# Minibinder variants against 4'-phosphopantetheinyl transferase

The target was 4'-phosphopantetheinyl transferase from Actinomycetes.

Target sequence: MRETFEDADPELVLMESERAQLGRVGEERAREFATARACARAALSDIGHPPVPLLRGEHGHPDWPHGVVGSLTHCRGYRAAAVAPAAQWRAVGIDAEPHEPLPEGVLSFIASPEESALVAQLMAARRGIHWDTVLFSAKESIYKAWFAFTGERLGFGDARVVIDGSRRTFAARILAAPSTGQGRRLPRRDDGVSGRIGVSRGLVLTAVSIGWGRSSSEPPAFRDERAS

Starting binder: MKKVYRFYNPEVGLDIVLVEGEGVNATLGGKYISADVPDVIPDKEDASWALFKIAVLLRRDPELSKEDKKKVIKEILEFVEEVLSQ

Structure prediction before any mutation:
């Protein structure tokens, strides 16, 4: 994963085809777009992939090169990109949120009763972390990874998240939600949807990966992203 | 026919426009809000996630008073209920 708190100059970092696709936008959006691509190309270099244009795909996500999966996030002045070999992971997702409590009412929209109870338990046991925001960020990173993998979206209740506060990890079960996409069977709990949690510099960061193999008890994204 | 969702609060100058099949444009007092939302909003569920992301960011906004934050965030959440009911 590559990250920065400083925006890059679009004129210096964007490739010609990326600049052409971006078109006429405001300066802040141009810097956002350009900085995300700079982070992504640095992350590609870390896995031995040459720098390539990263155009917006049909759904607004970058078209990652063949053999690569990835995710971008930004939160105010923070930008980050994560990439991995597609041979190792089906999909990855990352999310950054301000390390603040969720606004009143948001948790009840996004959390099951079991998840709300888990958040309350974590809040009581491990002060100094806004576990409601951690749950929100985990679900965002899962949504991004799931959409990249399946082309199908998740509703708020379609993922059930369990957080290990001491290990700073999470795992998710994607509930069977009917989809008319490819007629694919929905992943079971053991499809390797797991992730890690970072809390630093006023941010909550979550990273999730979806594996190829049978179930894994270890968070695969954690080992991958630490190796970069 | 593209569906447009617009949340507008003139008291604080918050204007959020979400266009189905396109994207999000959000400003506060005319200044762009940098939220990690998709460039493309395919449906009402994605619009709701975008609205939640903006609400979370407003908690940290240094220029809004605590009272304004509470009021506008509550209005955003009410708007999410309206969006999801369509």
């Amino acid at each position: 994963m590559r990250e920065t708190f400083e925006d890059a100059d679009p004129e210096l970092v964007l490739m010609e085809s990326e600049r052409a696709q971006l078109g006429r936008v405001g300066e802040e959006r141009a810097r956002e777009f350009a900085t995300a691509r700079a982070c992504a190309r640095a992350a590609l270099s870390d896995i031995g992939h040459p720098p390539v244009p990263l155009l917006r795909g049909e759904h607004g996500h970058p078209d990652w090169p063949h053999g690569v999966v990835g995710s971008l996030t930004h939160c105010r002045g923070y930008r980050a990109a994560a990439v991995a070999p597609a041979a190792q992971w089906r999909a990855v997702g990352i999310d950054a949120e301000p390390h603040e409590p969720l606004p009143e009412g948001v948790l009840s929209f996004i959390a099951s009763p079991e998840e709300s109870a888990l958040v309350a338990q974590l809040m009581a046991a491990r002060r100094g972390i806004h576990w409601d925001t951690v749950l929100f960020s985990a679900k965002e990173s899962i949504y991004k990874a799931w959409f990249a993998f399946t082309g199908e979206r998740l509703g708020f209740g379609d993922a059930r998240v369990v957080i290990d506060g001491s290990r700073r990890t999470f795992a998710a079960r994607i509930l069977a939600a009917p989809s008319t996409g490819q007629g694919r069977r929905l992943p079971r709990r053991d499809d390797g949807v797991s992730g890690r949690i970072g809390v630093s510099r006023g941010l909550v960061l979550t990273a999730v990966s979806i594996g190829w193999g049978r179930s894994s008890s270890e968070p695969p994204a954690f080992r991958d992203e630490r190796a970069s | 026919m593209k569906k447009v969702y617009r949340f507008y609060n003139p008291e604080v100058g918050l204007d959020i426009v979400l266009v189905e099949g396109e994207g999000v444009n959000a400003t506060l007092g005319g200044k762009y809000i940098s939220a990690d939302v998709p460039d493309v909003i395919p449906d009402k569920e994605d619009a709701s996630w975008a609205l939640f992301k903006i609400a979370v960011l407003l908690r940290r906004d240094p220029e809004l008073s605590k009272e304004d934050k509470k009021k506008v965030i509550k209005e955003i959440l009410e708007f999410v209920e309206e969006v999801l009911s369509q």

All structures and effects on binding were predicted computationally, not measured.

## 1. S34->D + P42->E

In the binder's loop, S34 hydrogen-bonded to target E32, while P42 had no stable partner. Predicted binding was stronger, and the variant became the incumbent. D34 formed a salt bridge with target R79 and hydrogen bonds to H74 and the R76 and G77 backbone, while E42 engaged target H59 and R153. Both carboxylates found basic partners, so either could have contributed.

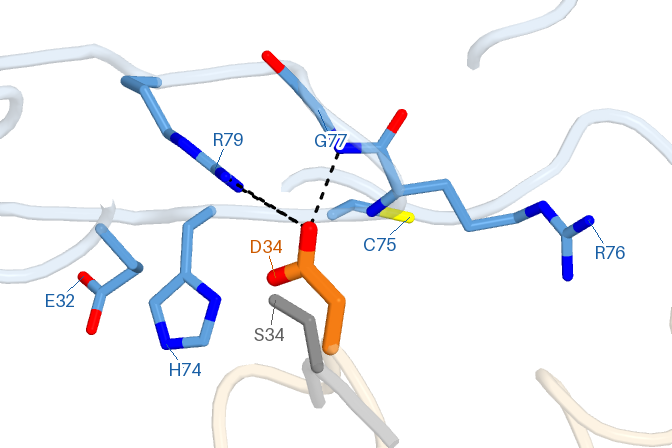
S34->D, old side chain gray and new orange, with target E32, H74, R76, G77 and R79 in blue. These views use one predicted model apiece and draw its polar contacts as dashes; only those that persist from model to model count as bonds in the text.

## 2. D36->T + D61->E

Binder loop residue D36 bonded to target T73 and K144, close to acidic D95; D61, just past helix 1, grazed target R76. The pair was predicted to be severely damaging. No reliable binding arrangement emerged, so blaming the lost D36 carboxylate remained an inference.

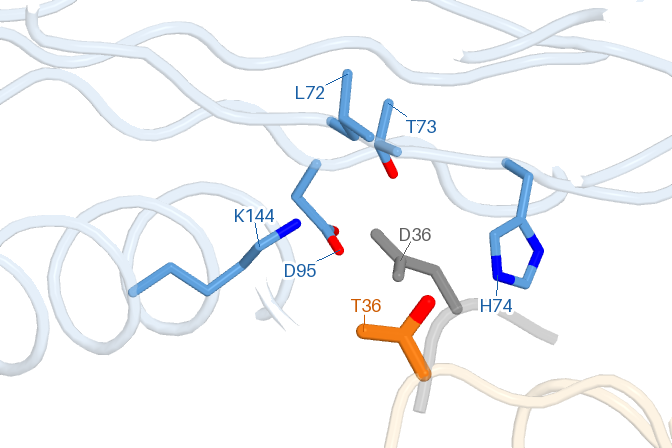
D36->T with target T73, H74, D95 and K144.

## 3. L57->Y + R60->S

On binder helix 1, L57 leaned on target R76, and R60 reached target R76, P98, E100 and G202. The edits were predicted to boost binding greatly, and both were kept. Y57 and S60 each hydrogen-bonded to target R76 and lay against it. A better fit there may have outweighed losing the salt bridge to E100.

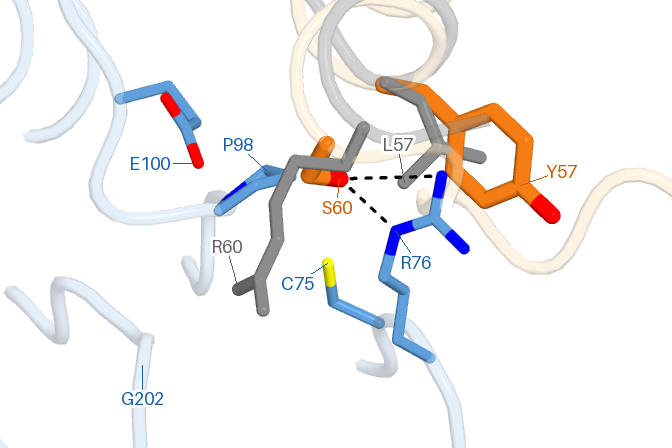
R60->S and L57->Y with target C75, R76, P98 and E100.

## 4. D34->E + D39->L

Binder D34 held target H74 through G77 and R79, while D39, further along the loop, touched target G60. Predicted binding was much weaker than the incumbent's. L39 still met that glycine, but E34 kept only target G77 and R79. The extra methylene probably misplaced the carboxylate, though removing D39's charge may also have mattered.

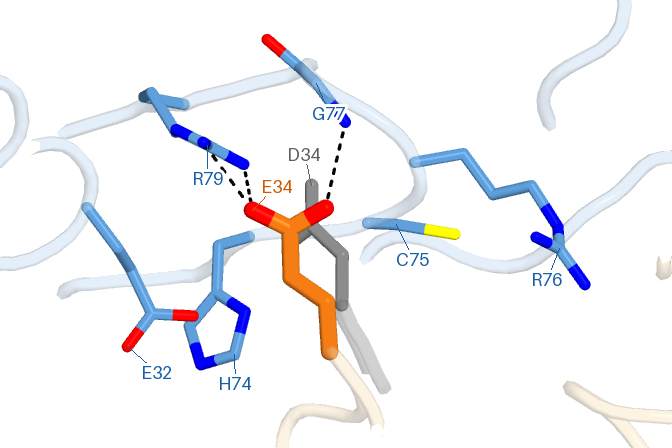
D34->E with target H74, R76, G77 and R79.

## 5. V56->K + D61->W

V56, on binder helix 1, rested against target P103 and F136; D61 skimmed target R76. This variant was predicted to diminish binding. K56 hydrogen-bonded to target T133 and the P98 and E100 backbone but left F136, and W61 found no lasting partner. The new bonds may not have repaid the cost of putting a charge in a hydrophobic spot.

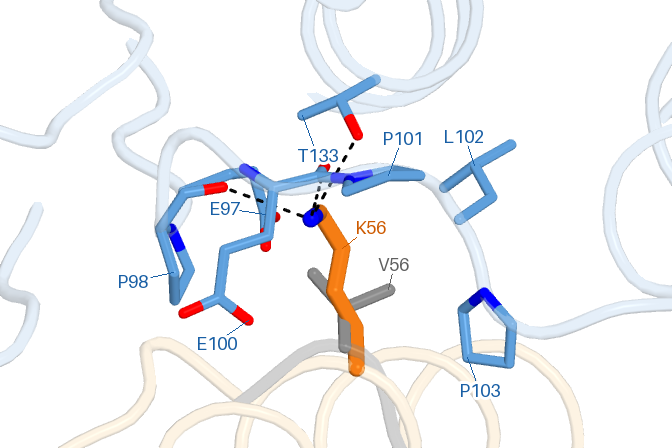
V56->K with target P98, E100, P103 and T133.

## 6. D34->S + A55->K

Binder D34 was salt-bridged to target R79, and A55 on helix 1 scarcely reached target P103. Binding was predicted to be far weaker. S34 hydrogen-bonded to target E32, R76 and R79 but offered no charge, K55 stayed peripheral, and binder E42 lost its bonds to target H59 and R153. Neutral hydrogen bonds seemed a poor substitute for the ion pair.

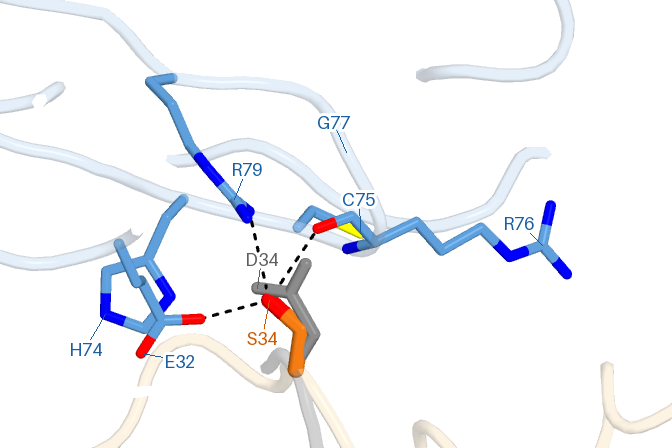
D34->S with target E32, R76 and R79.

## 7. Y32->R + D34->Y

In the binder loop, Y32 contacted target E28, R29 and E32, while D34 gripped the target segment around R76. The combination was predicted to be highly damaging. R32 made no persistent contact, and Y34 turned toward target E28 and R29, abandoning R79. Binder D36 also lost contacts, suggesting that the disturbance spread along the loop.

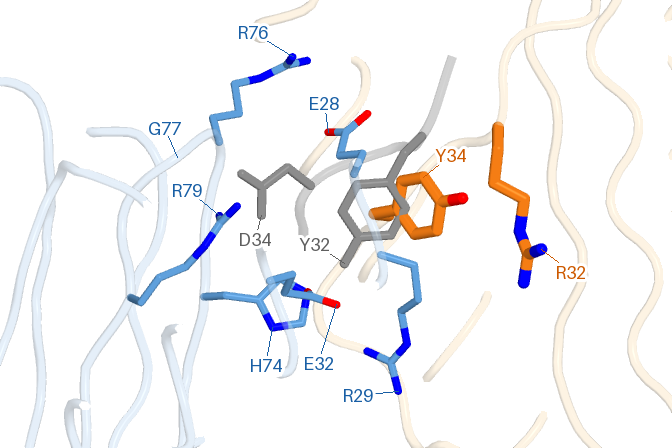
D34->Y and Y32->R with target E28, R29, H74 and R79.

## 8. W49->Y + S60->W

On binder helix 1, W49 lay against target E140, Y143 and F156, and S60 against target R76 and P98. The edits were predicted to be advantageous and entered the incumbent. Y49 gave up target F156 but hydrogen-bonded to E140; W60 lost the serine's hydrogen bond but kept its neighbours. The tyrosine hydroxyl, the broad indole at 60, or both could have supplied the gain.

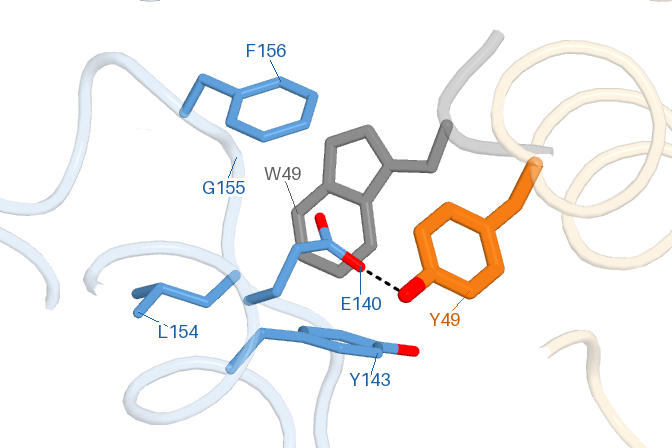
W49->Y with target E140, Y143 and F156.

## 9. D36->L + Y57->F

Binder D36 paired with target T73 and K144, and Y57 covered target C75, R76 and P98. Predicted binding fell sharply. L36 only brushed target H74, and F57 had no consistent partner. Leucine could replace neither of the aspartate's polar bonds, a plausible cause, although the missing tyrosine hydroxyl was not tested alone.

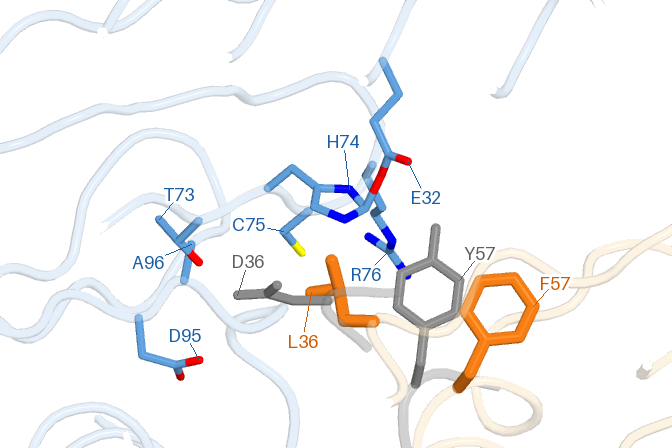
D36->L and Y57->F with target T73, H74, C75 and R76.

## 10. Y32->R + D36->A

Binder Y32 lay along target E28, R29 and E32, and D36 bridged to target K144. The variant was predicted to diminish binding greatly. R32 disengaged, A36 retained only target H74, and binder D34 ended up near the target acids E28 and E32. Removing both anchors apparently let the loop slip.

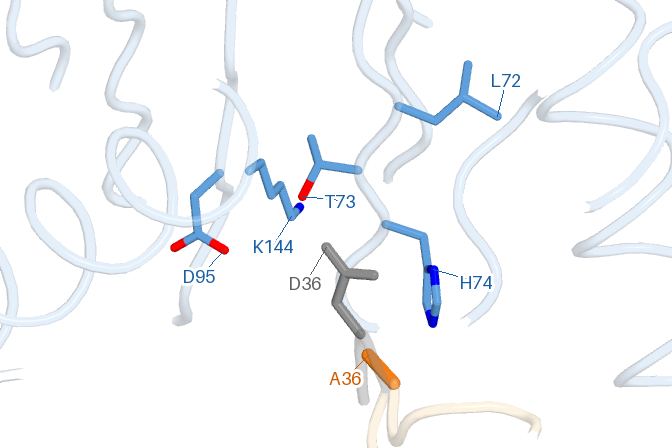
D36->A with target T73, H74 and K144.

## 11. D39->P + W60->S

Binder D39 was salt-bridged to target R29 and touched R56 and G60; W60 rested on target R76 and P98. Much weaker binding was predicted. P39 kept only target G60, and S60 only target P98. Serine had served at 60 in an earlier incumbent, so suspicion fell more on the proline, which removed a charge and constrained the loop.

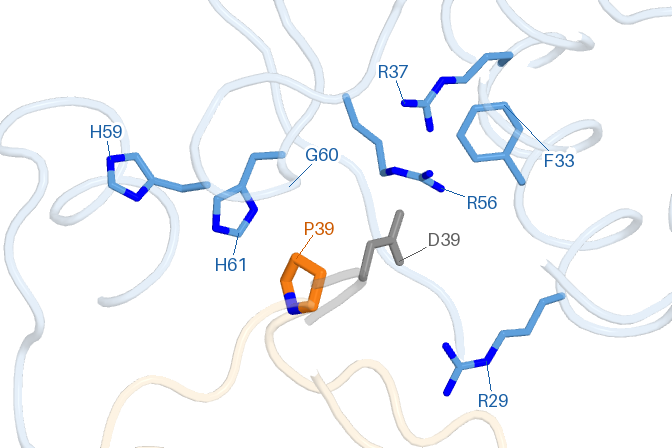
D39->P with target R29, R56 and G60.

## 12. D34->A + F52->I

Binder D34 bonded to the target around R76 and R79, while F52 on helix 1 nestled among target F109, F136 and F156. The edits were predicted to be damaging. The binder shifted, A34 held no stable contact, and I52 missed target F136. Both smaller side chains were probably too short to fill their predecessors' roles.

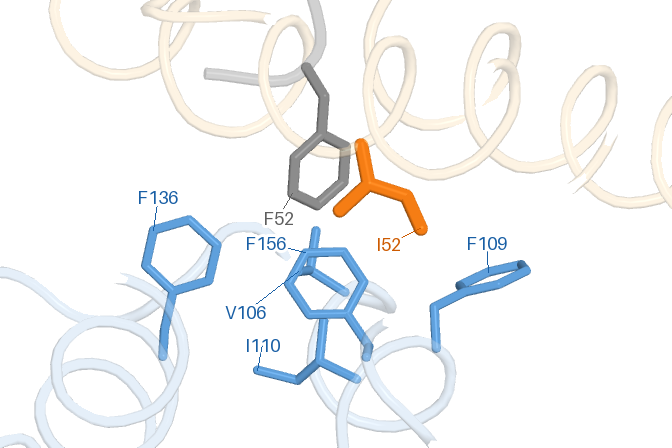
F52->I with target F109, F136 and F156.

## 13. E42->F + D43->L

In the binder loop, E42 hydrogen-bonded to the backbone of target H59, and D43 paired with target R153. Predicted binding was far below the incumbent's. F42 and L43 still touched those residues, but without the polar bonds, and binder D46 let go of target H59. This patch appeared to need polar partners more than hydrophobic cover.

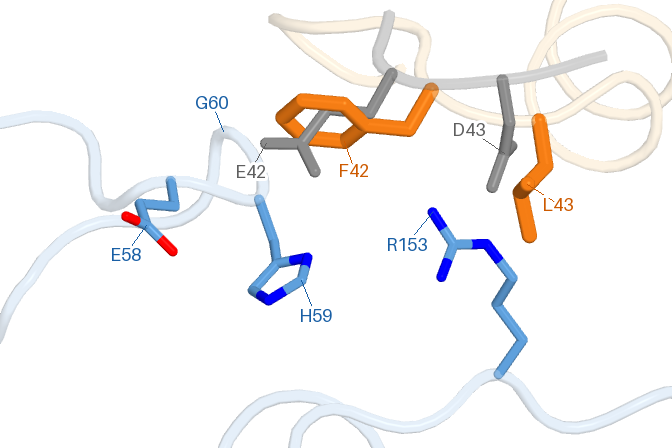
E42->F and D43->L with target E58, H59 and R153.

## 14. D36->P + D43->N

The binder's loop aspartates D36 and D43 formed salt bridges with target K144 and R153, respectively. Replacing them was predicted to be very damaging. Neither P36 nor N43 stayed engaged, and binder Y32 lost its hydrogen bonds to the target. Lost charge pairing, perhaps compounded by proline's rigidity, likely loosened the loop.

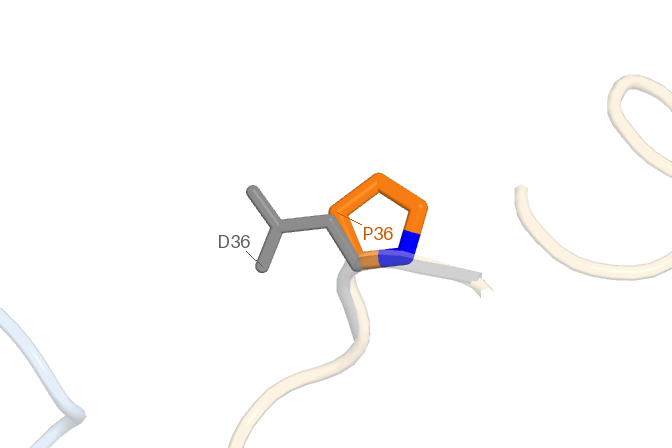
D36->P, with the old binder overlaid on the new pose and no target residue near enough to draw.

## 15. V40->E + F52->I

Binder loop residue V40 sat against target R56, H59 and G60, and F52 among the target's phenylalanines. Weaker binding was predicted. The binder moved, E40 traded the valine's contacts for a backbone hydrogen bond with target R153, and I52 again missed target F136. The recurring shift suggested a role for F52->I, though neither variant isolated it.

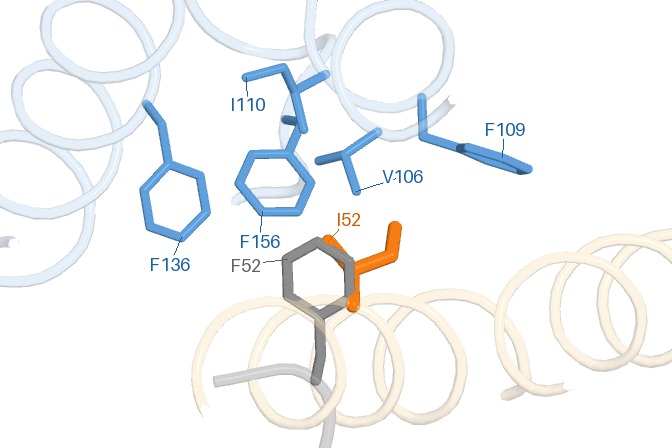
F52->I with target V106, F109, I110, F136 and F156.

## 16. E42->P + Y57->L

Binder E42 contacted target H59, and Y57 spanned target C75, R76 and P98. Restoring both starting residues was predicted to diminish binding severely. P42 hardly reached target H59 or R153, and L57 retained only target P98. Losing a loop hydrogen bond together with the ring's broad surface probably accounted for the drop.

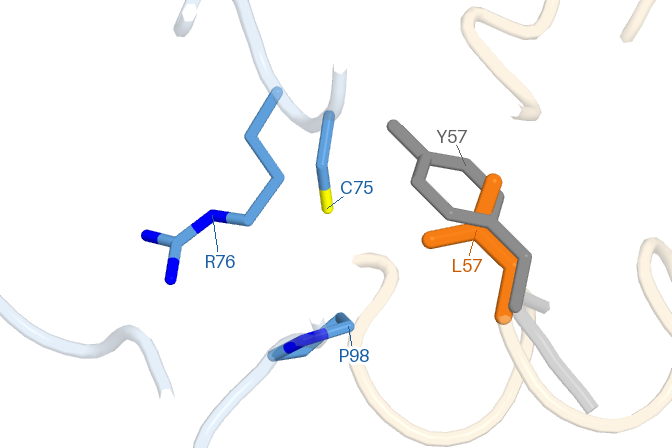
Y57->L with target C75, R76 and P98.

## What the predictions favored

The best design was variant 8, carrying S34->D + P42->E + W49->Y + L57->Y + R60->W, with predicted binding far stronger than the start's.

Final binder: MKKVYRFYNPEVGLDIVLVEGEGVNATLGGKYIDADVPDVIEDKEDASYALFKIAVYLRWDPELSKEDKKKVIKEILEFVEEVLSQ

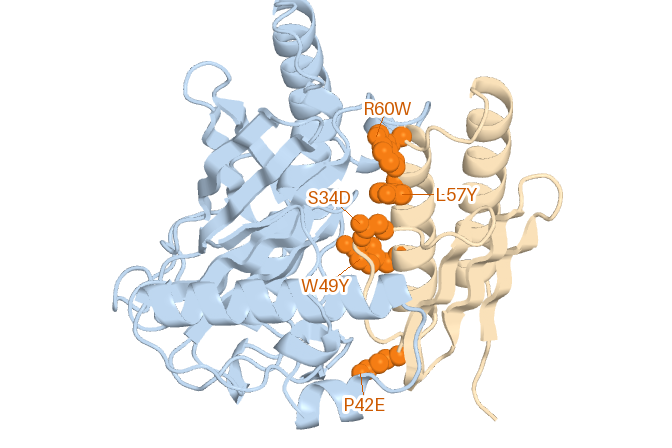
The final complex, target pale blue and binder pale orange, with side chains that differ from the start as orange spheres.

Because edits came in pairs, individual preferences were inferred. The predictions favored an acidic binder loop: D34 facing target R79, D36 facing K144, D39 facing R29, and E42 and D43 facing H59 and R153. Aromatic Y32 and compact, hydrophobic V40 supported that loop.

On binder helix 1, they favored aromatics: Y49 bonding to target E140, F52 in the target's phenylalanine cluster, and Y57 and W60 over target R76 and P98. Binder V56 added hydrophobic contact, while K53, never edited, paired with target D95, E97 and E140.

They disfavored variants that neutralized the loop's acids or replaced them with proline, lengthened D34, put a charge at binder position 32, 40 or 56, or exchanged the rings at 52 and 57 for aliphatic side chains.